# Changing a minibinder against a DUF2577 domain-containing protein

An arginine stands out among the leucines, isoleucines and valine of a helix in the target, a DUF2577 domain-containing protein. This helix and the strands beside it form the site for a 70-residue minibinder. All structures and outcomes here are predictions, with no binding measurements behind them.

Target sequence: MAENKATTLEQLRALAERGKLDTLNRVDQLLESIIPLLEGAQHSGTTVTLPAENWSGRAQTVKDNILLADEKYWYIVCADADCFMAVSETGVKADNITVNGQVTFHCEVTPTENLTIYILRLEVEQNNE

Starting binder: SEYERVARALSNAIIDVISGYPPLYEKYSKKVEEAFNAFLKEEEPTEEVFKKFLKSMVEILKEFKEEVLN

Here is the predicted structure of the unmutated complex.
């Protein structure tokens, strides 16, 4: 393979570039969420708990009535201040909401304590297609 | 208040995103904390105070993005 030796350095650069691009994409997604709030978009917030005993297959589903599978709704999901480090260390992240009334979280390491997550729902305008 | 809950959620979300680029994490997490603390110092979080906070978050994210690109 022509890439093997130069590829070790190039593979490291490509991995660093991918991480950089992922971060830039997340910045753009946050900016897209903040601008509607600055313009006065309708929003709702809720707090959900992820009990430590409810993880199965590194996944857990929680229910809340404000969680709607409608493309006009965007969600910002973040740890409560009291469990920010635990959420960060375990890699807990929410899936996209595809079923009304629920969201599934996945983790990289199963948490050993209950986690509190704040979910902000934004109602955004949709472009017509 | 609803404004405080949203400001806290956004601050945490931005810090999480910034953590994805370690070379700038300390610099920009400090900027986010300072902006959130300035928001909390207001006795009453009005819509004007909240919009000032949101503008600060937009500025921080844009500065972070520019510095990552450079």
């Amino acid at each position: 393979m022509a890439e093997n030796k130069a590829t070790t350095l190039e593979q490291l650069r490509a991995l660093a570039e991918r991480g950089k691009l992922d971060t830039l994409n997340r910045v753009d997604q946050l900016l897209e969420s903040i601008i509607p709030l600055l313009e006065g978009a309708q929003h709702s917030g809720t707090t959900v708990t992820l009990p430590a005993e409810n993880w199965s297959g590194r996944a857990q589903t929680v229910k809340d009535n404000i969680l709607l599978a409608d493309e006009k709704y965007w969600y910002i999901v973040c740890a409560d201040a009291d469990c920010f480090m635990a959420v960060s260390e375990t890699g807990v992240k929410a899936d996209n909401i595809t079923v009304n009334g629920q969201v599934t979280f996945h983790c990289e390491v199963t948490p050993t304590e209950n986690l509190t997550i704040y979910i902000l729902r934004l109602e955004v305008e949709q472009n017509n297609e | 208040s609803e404004y405080e809950r949203v400001a806290r959620a956004l601050s945490n979300a931005i810090i999480d995103v910034i953590s994805g680029y370690p070379p700038l994490y300390e610099k920009y997490s400090k900027k986010v904390e300072e902006a959130f603390n300035a928001f909390l110092k207001e006795e009453e979080p009005t819509e004007e105070v909240f919009k000032k906070f949101l503008k600060s978050m937009v500025e921080i994210l844009k500065e972070f993005k520019e510095e990552v690109l450079n």

Binder helix 1 runs across the target's strands and helix, while binder helix 3 lies along the target helix. Each variant is built on the running best, initially the starting binder, and compared with it. "Position" always refers to the binder.

## 1. Positions 9 and 54

The first variant changes A to L at position 9, which grazes target C78 and Y118, and L to E at position 54, which rests on target I34, L37 and L38. It scores about level with the start and is not kept. The new leucine reaches target I76, C78 and Y118 through L120, while the glutamate loses I34, so a gain may offset a loss.

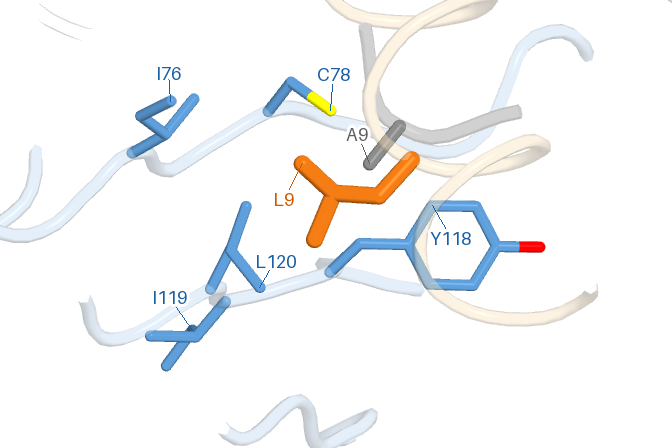
A to L at position 9, with the old side chain gray, the new one orange, and target I76, C78, Y118, I119 and L120 blue. Dashes in these pictures mark polar contacts in a single prediction; some don't hold up in repeat predictions, and the text doesn't count them.

## 2. Positions 16 and 54

D to L at position 16 replaces the salt-bridge partner of target R26, and L to F at position 54 enlarges the residue against target I34, L37 and L38. Predicted affinity is far lower. The binder cannot be placed reliably; the lost charge pair or the bulky ring could be responsible.

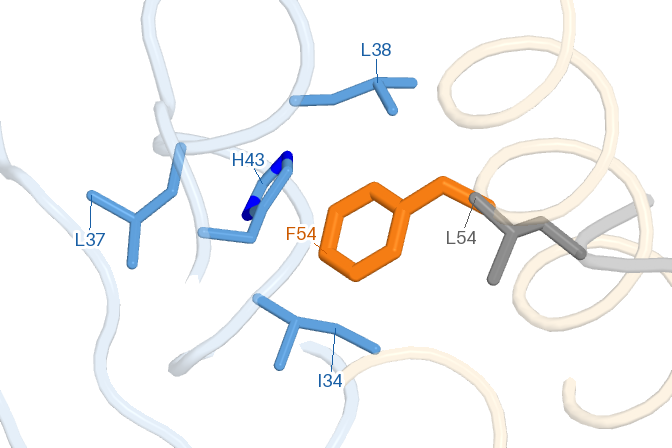
L to F at position 54, with target I34, L37, L38 and H43.

## 3. Positions 13 and 21

A to E at position 13, lightly touching target L30, I76 and C78, comes with Y to T at position 21, a loop residue against target K20. The modelled interface deteriorates sharply, leaving no dependable arrangement. Burying a charge among nonpolar residues is a plausible cause, though losing the tyrosine may also matter.

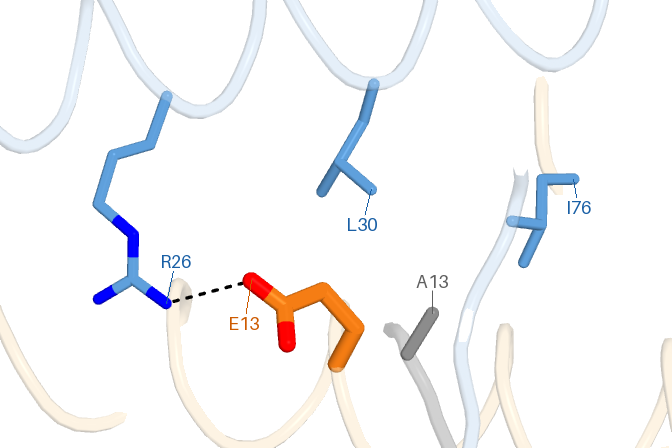
A to E at position 13, with target R26, L30 and I76.

## 4. Positions 14 and 64

This variant changes I to F at position 14, against target L30, and F to I at position 64, against target T23 and V27. It scores below the running best. Position 14 still meets L30, but position 64 only brushes V27, and binder G20 loses its hydrogen bond to T23. Isoleucine may be too small to replace the ring.

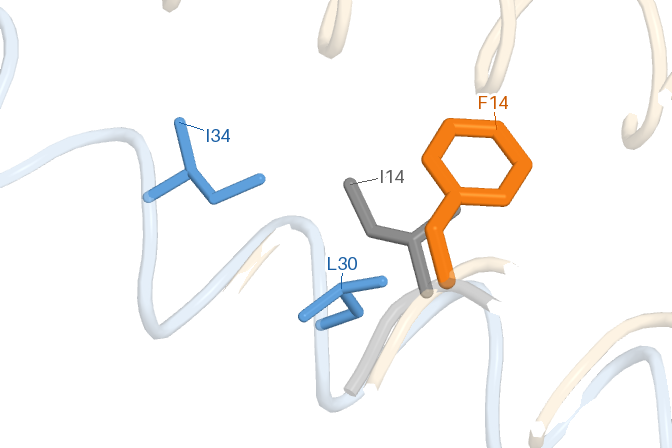
I to F at position 14, with target L30 and I34.

## 5. Positions 20 and 55

G to S at position 20, whose backbone hydrogen-bonds to target T23, accompanies K to N at position 55, which leans on target L38. The modelled interface improves, and this becomes the running best. Serine hydrogen-bonds to T23, asparagine scarcely reaches L38, and helix 1 gains contacts with target H43, S44 and Y118. A small hydroxyl side chain plausibly suits T23, although neither change is tested alone.

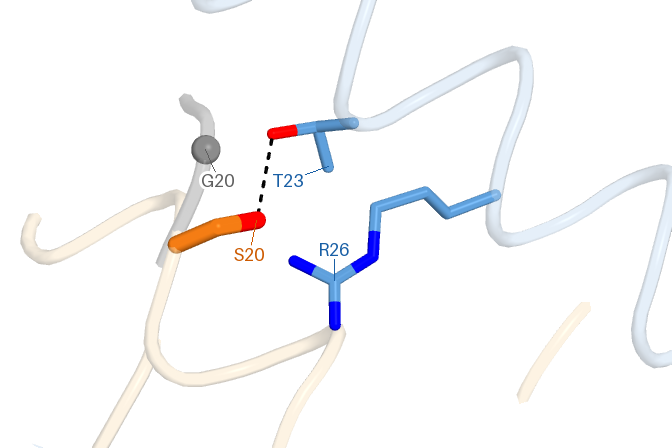
G to S at position 20, with target T23 and R26.

## 6. Positions 2 and 50

The changes are E to R at position 2, hydrogen-bonded to target S44 and the G45 backbone, and F to P at position 50, against target H43. Together they are expected to hurt greatly. Neither new residue keeps a stable contact with the target. Besides these losses, proline may disturb helix 3.

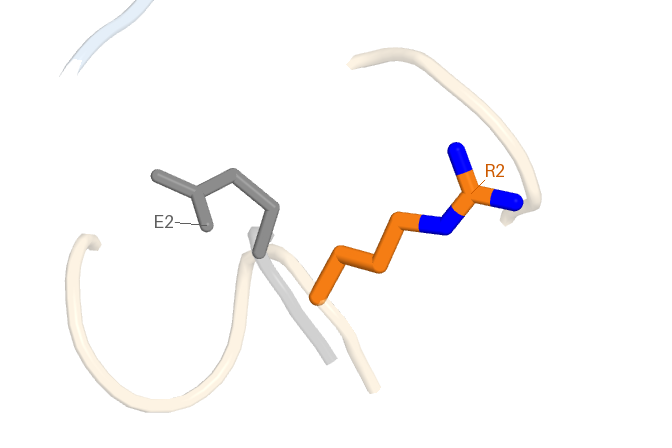
E to R at position 2, with the old binder laid onto the new pose and no target residue near enough to draw.

## 7. Positions 15 and 65

I to M at position 15, against target F84, joins K to E at position 65, which touches target V27 and forms a salt bridge with D28. Predicted affinity is higher, and both changes carry forward. Methionine stays on F84, while glutamate meets target L24 and V27 but sits near the like-charged D28. Better packing may outweigh the repulsion, though the contacts do not clearly explain the gain.

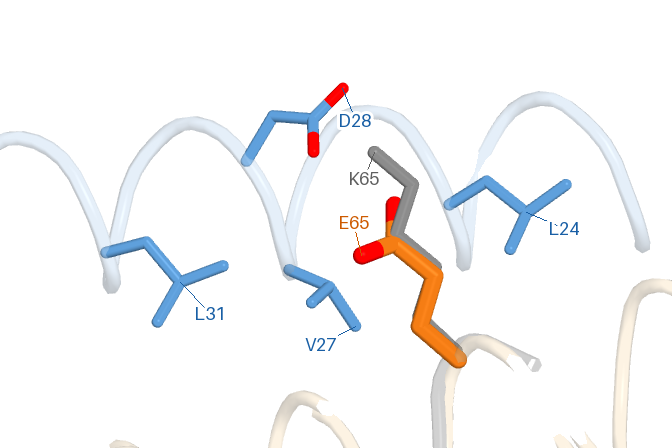
K to E at position 65, with target L24, V27, D28 and L31.

## 8. Positions 20 and 51

Next come S to T at position 20, hydrogen-bonded to target T23, and K to A at position 51, hydrogen-bonded to the backbone of target L38. The variant scores far below the running best. Threonine keeps the T23 bonds and touches target R26, whose salt bridge with binder D16 disappears; alanine hardly reaches L38. The added methyl may displace R26, and losing the lysine may also cost.

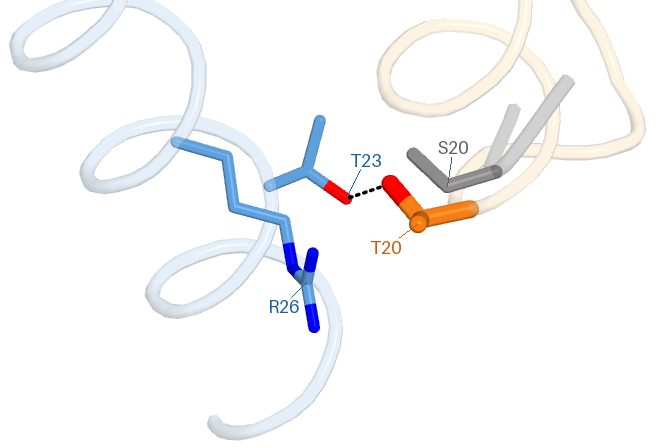
S to T at position 20, with target T23 and R26.

## 9. Positions 50 and 51

F to V at position 50 and K to T at position 51 replace the residues meeting target H43 and the L38 backbone, respectively. The pair is computed to be strongly unfavorable. Valine has no lasting target contact, and threonine only skims L38. Both are probably too short, and their beta-branching suits a helix less well.

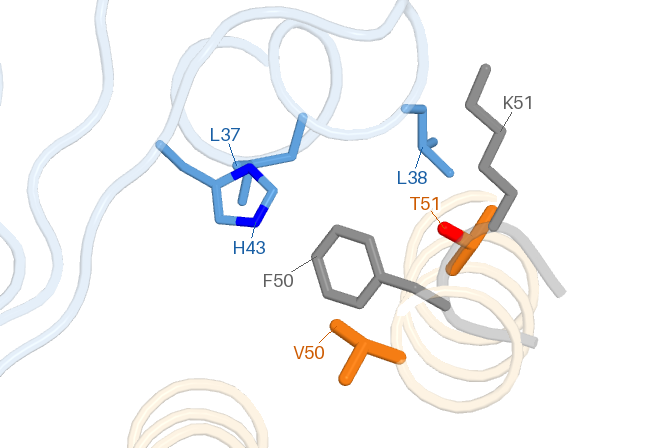
K to T at position 51 and F to V at position 50, with target L37, L38 and H43.

## 10. Positions 2 and 54

E to L at position 2, bonded to target S44 and G45, is paired with L to I at position 54, on target I34, L37 and L38. Predicted affinity is lower. Isoleucine keeps the same partners, while the new leucine lies against target G45 and Y118. The loss may reflect missing hydrogen bonds, both at position 2 and from binder K51 to L38.

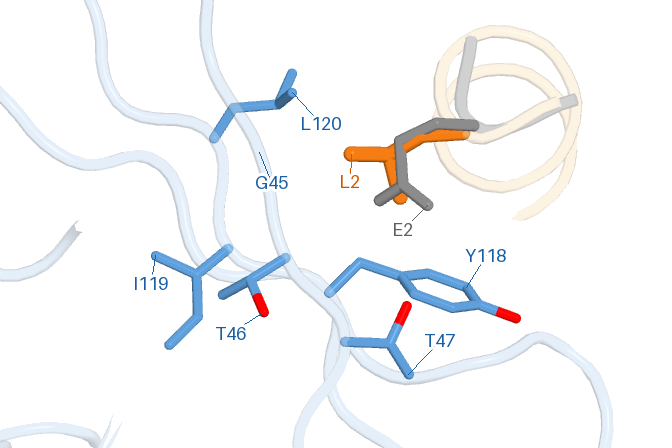
E to L at position 2, with the old binder laid onto the new pose, near target G45, T47, Y118 and L120.

## 11. Positions 5 and 54

This variant changes R to H at position 5, against target G45, and L to M at position 54, against target I34, L37 and L38. The modelled interface deteriorates greatly. Histidine meets target Y118 and methionine retains leucine's partners, but binder E2 and K51 lose their hydrogen bonds to the target backbone. The helices may be seated less well.

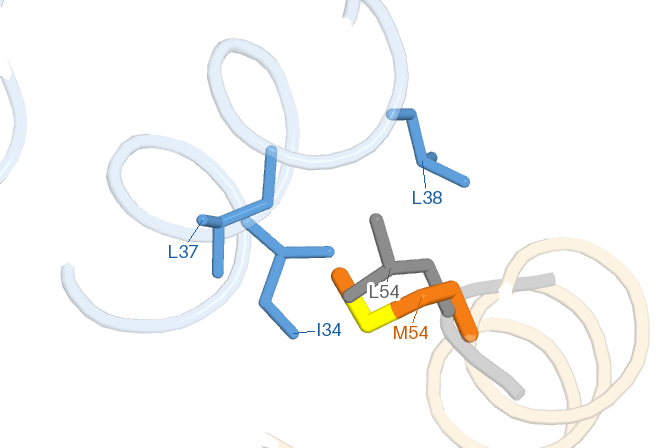
L to M at position 54, with target I34, L37 and L38.

## 12. Positions 13 and 65

A to L at position 13, against target C78, comes with E to I at position 65, beside target L24, V27 and D28. Predicted affinity is much lower, and no trustworthy complex emerges. Together with variant 3, this suggests that position 13 has little room, though both variants carry a second change.

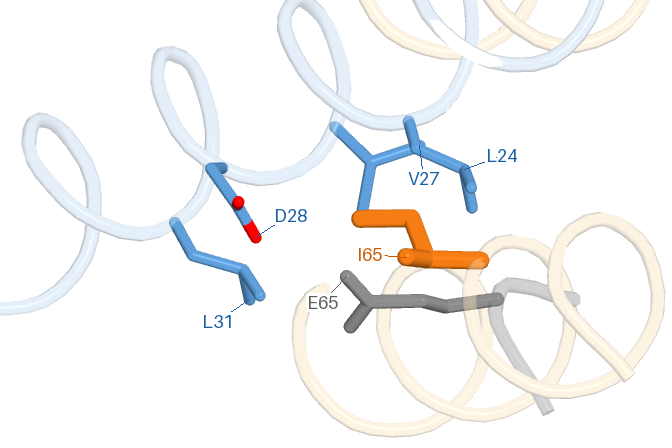
E to I at position 65, with the variant laid onto the earlier design's pose, near target L24, V27, D28 and L31.

## 13. Positions 3 and 12

Y to K at position 3, against target H43, accompanies N to Q at position 12, which touches target Y118 and bonds to the A81 backbone. Predicted affinity is essentially unchanged, so the running best stays. Lysine makes no consistent contact, while glutamine settles against target C78 and F84. New contacts from binder E2, R5 and R8 may compensate for those lost.

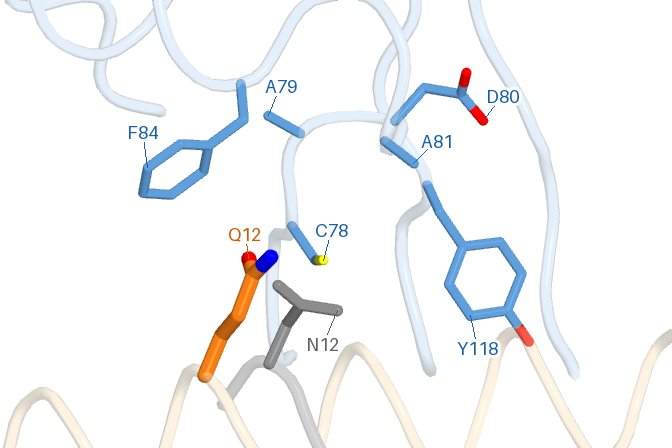
N to Q at position 12, with target C78, A81, F84 and Y118.

## 14. Positions 15 and 68

The changes are M to F at position 15, on target F84, and V to W at position 68, which touches target K20 and L24 and bonds to K20 through its backbone. They are expected to hurt substantially. Phenylalanine loses F84, and tryptophan adds target T23 but loses the hydrogen bond. Either ring may be too bulky to sit as its predecessor does.

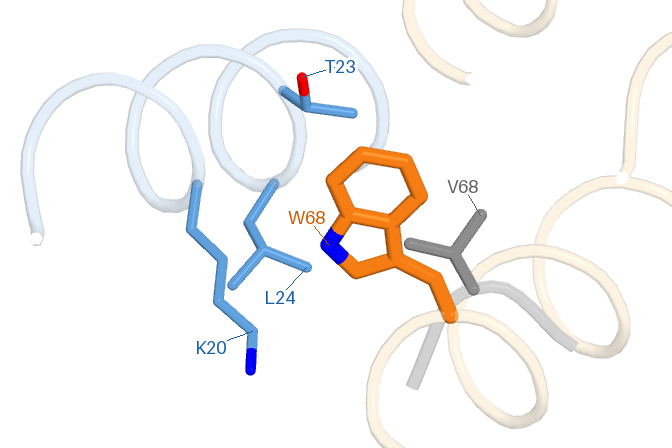
V to W at position 68, with target K20, T23 and L24.

## 15. Positions 15 and 61

M to V at position 15, on target F84, joins L to R at position 61, nestled among target V27, L30 and L31. The variant scores far below the running best. Its placement is uncertain, but a charge in the middle of this hydrophobic face is a likely cause.

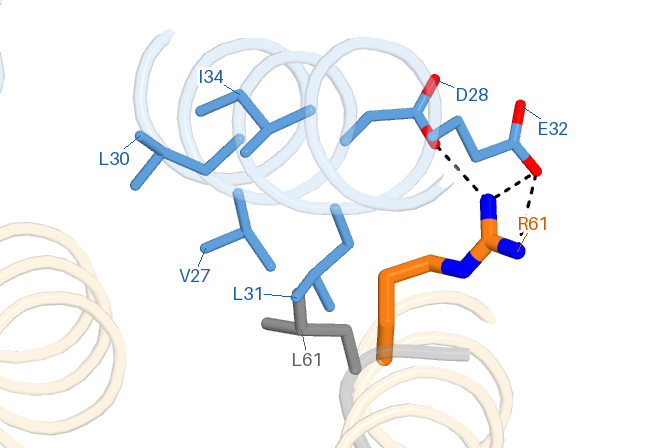
L to R at position 61, with target V27, L30, L31 and I34.

## 16. Positions 5 and 12

R to K at position 5, against target G45, is paired with N to S at position 12, which meets target Y118 and the A81 backbone. The pair is computed to be favorable and enters the running best. Lysine hydrogen-bonds to target T47 and lies on Y118, while serine just grazes C78. Smaller side chains may let helix 1 settle onto the strands, since binder R8, A9 and L10 gain contacts with target C78, Y118 and L120, respectively.

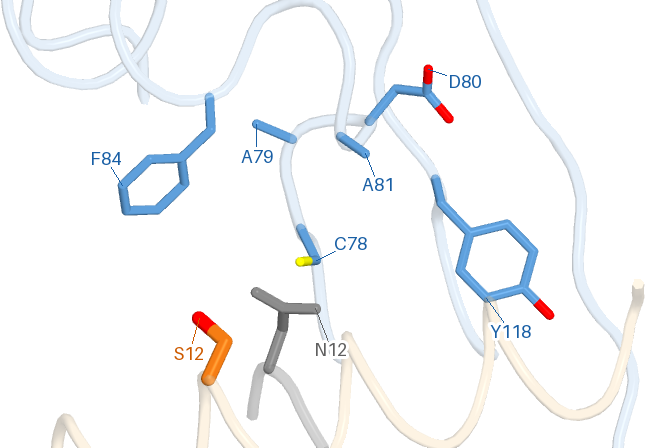
N to S at position 12, with target C78, A81, F84 and Y118.

## 17. Positions 5 and 20

K to R at position 5, on target T47 and Y118, and S to G at position 20, bonded to target T23, restore two starting residues. Predicted affinity is far lower. Arginine hardly engages T47 or Y118, and glycine offers T23 only a backbone bond. This fits a role for the lysine, the serine or both.

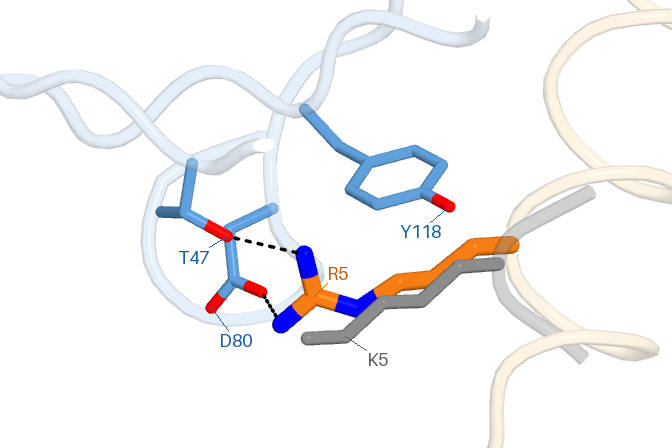
K to R at position 5, with target T47, D80 and Y118.

## The resulting design

Variant 16 is the overall best, scoring far above the start with a confidently modelled interface. It carries R to K at position 5, N to S at position 12, I to M at position 15, G to S at position 20, K to N at position 55 and K to E at position 65.

Final binder: SEYEKVARALSSAIMDVISSYPPLYEKYSKKVEEAFNAFLKEEEPTEEVFKKFLNSMVEILKEFEEEVLN

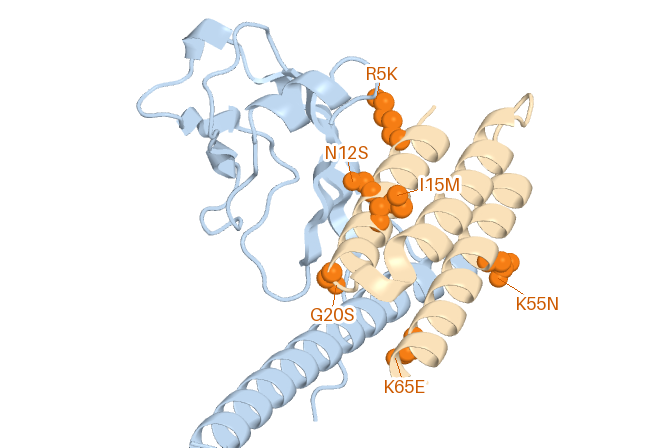
The whole final complex, with the target pale blue, the binder pale orange and side chains that differ from the start as orange spheres.

## What this target wants

Because every change comes in a pair, preferences at single positions are inferences. The predictions favor a hydrophobic stripe of binder L54, V58, L61, F64, V68 and L69 along the target helix, supported by binder I14 and V17. On the strands, they favor compact nonpolar residues at positions 6, 9 and 10 and alanine at position 13.

Around this core, they favor aspartate at position 16 for target R26, serine at position 20 for target T23, and lysines at positions 5 and 51 for target T47 and L38. Serine at position 12, methionine at position 15 and phenylalanine at position 50 also appear suitable, while a salt bridge to target D28 seems dispensable.

The predictions argue against larger residues at position 13, charge at position 61, aromatic rings at positions 15, 54 and 68, shorter side chains at positions 50, 51 and 64, and giving up the glutamate at position 2.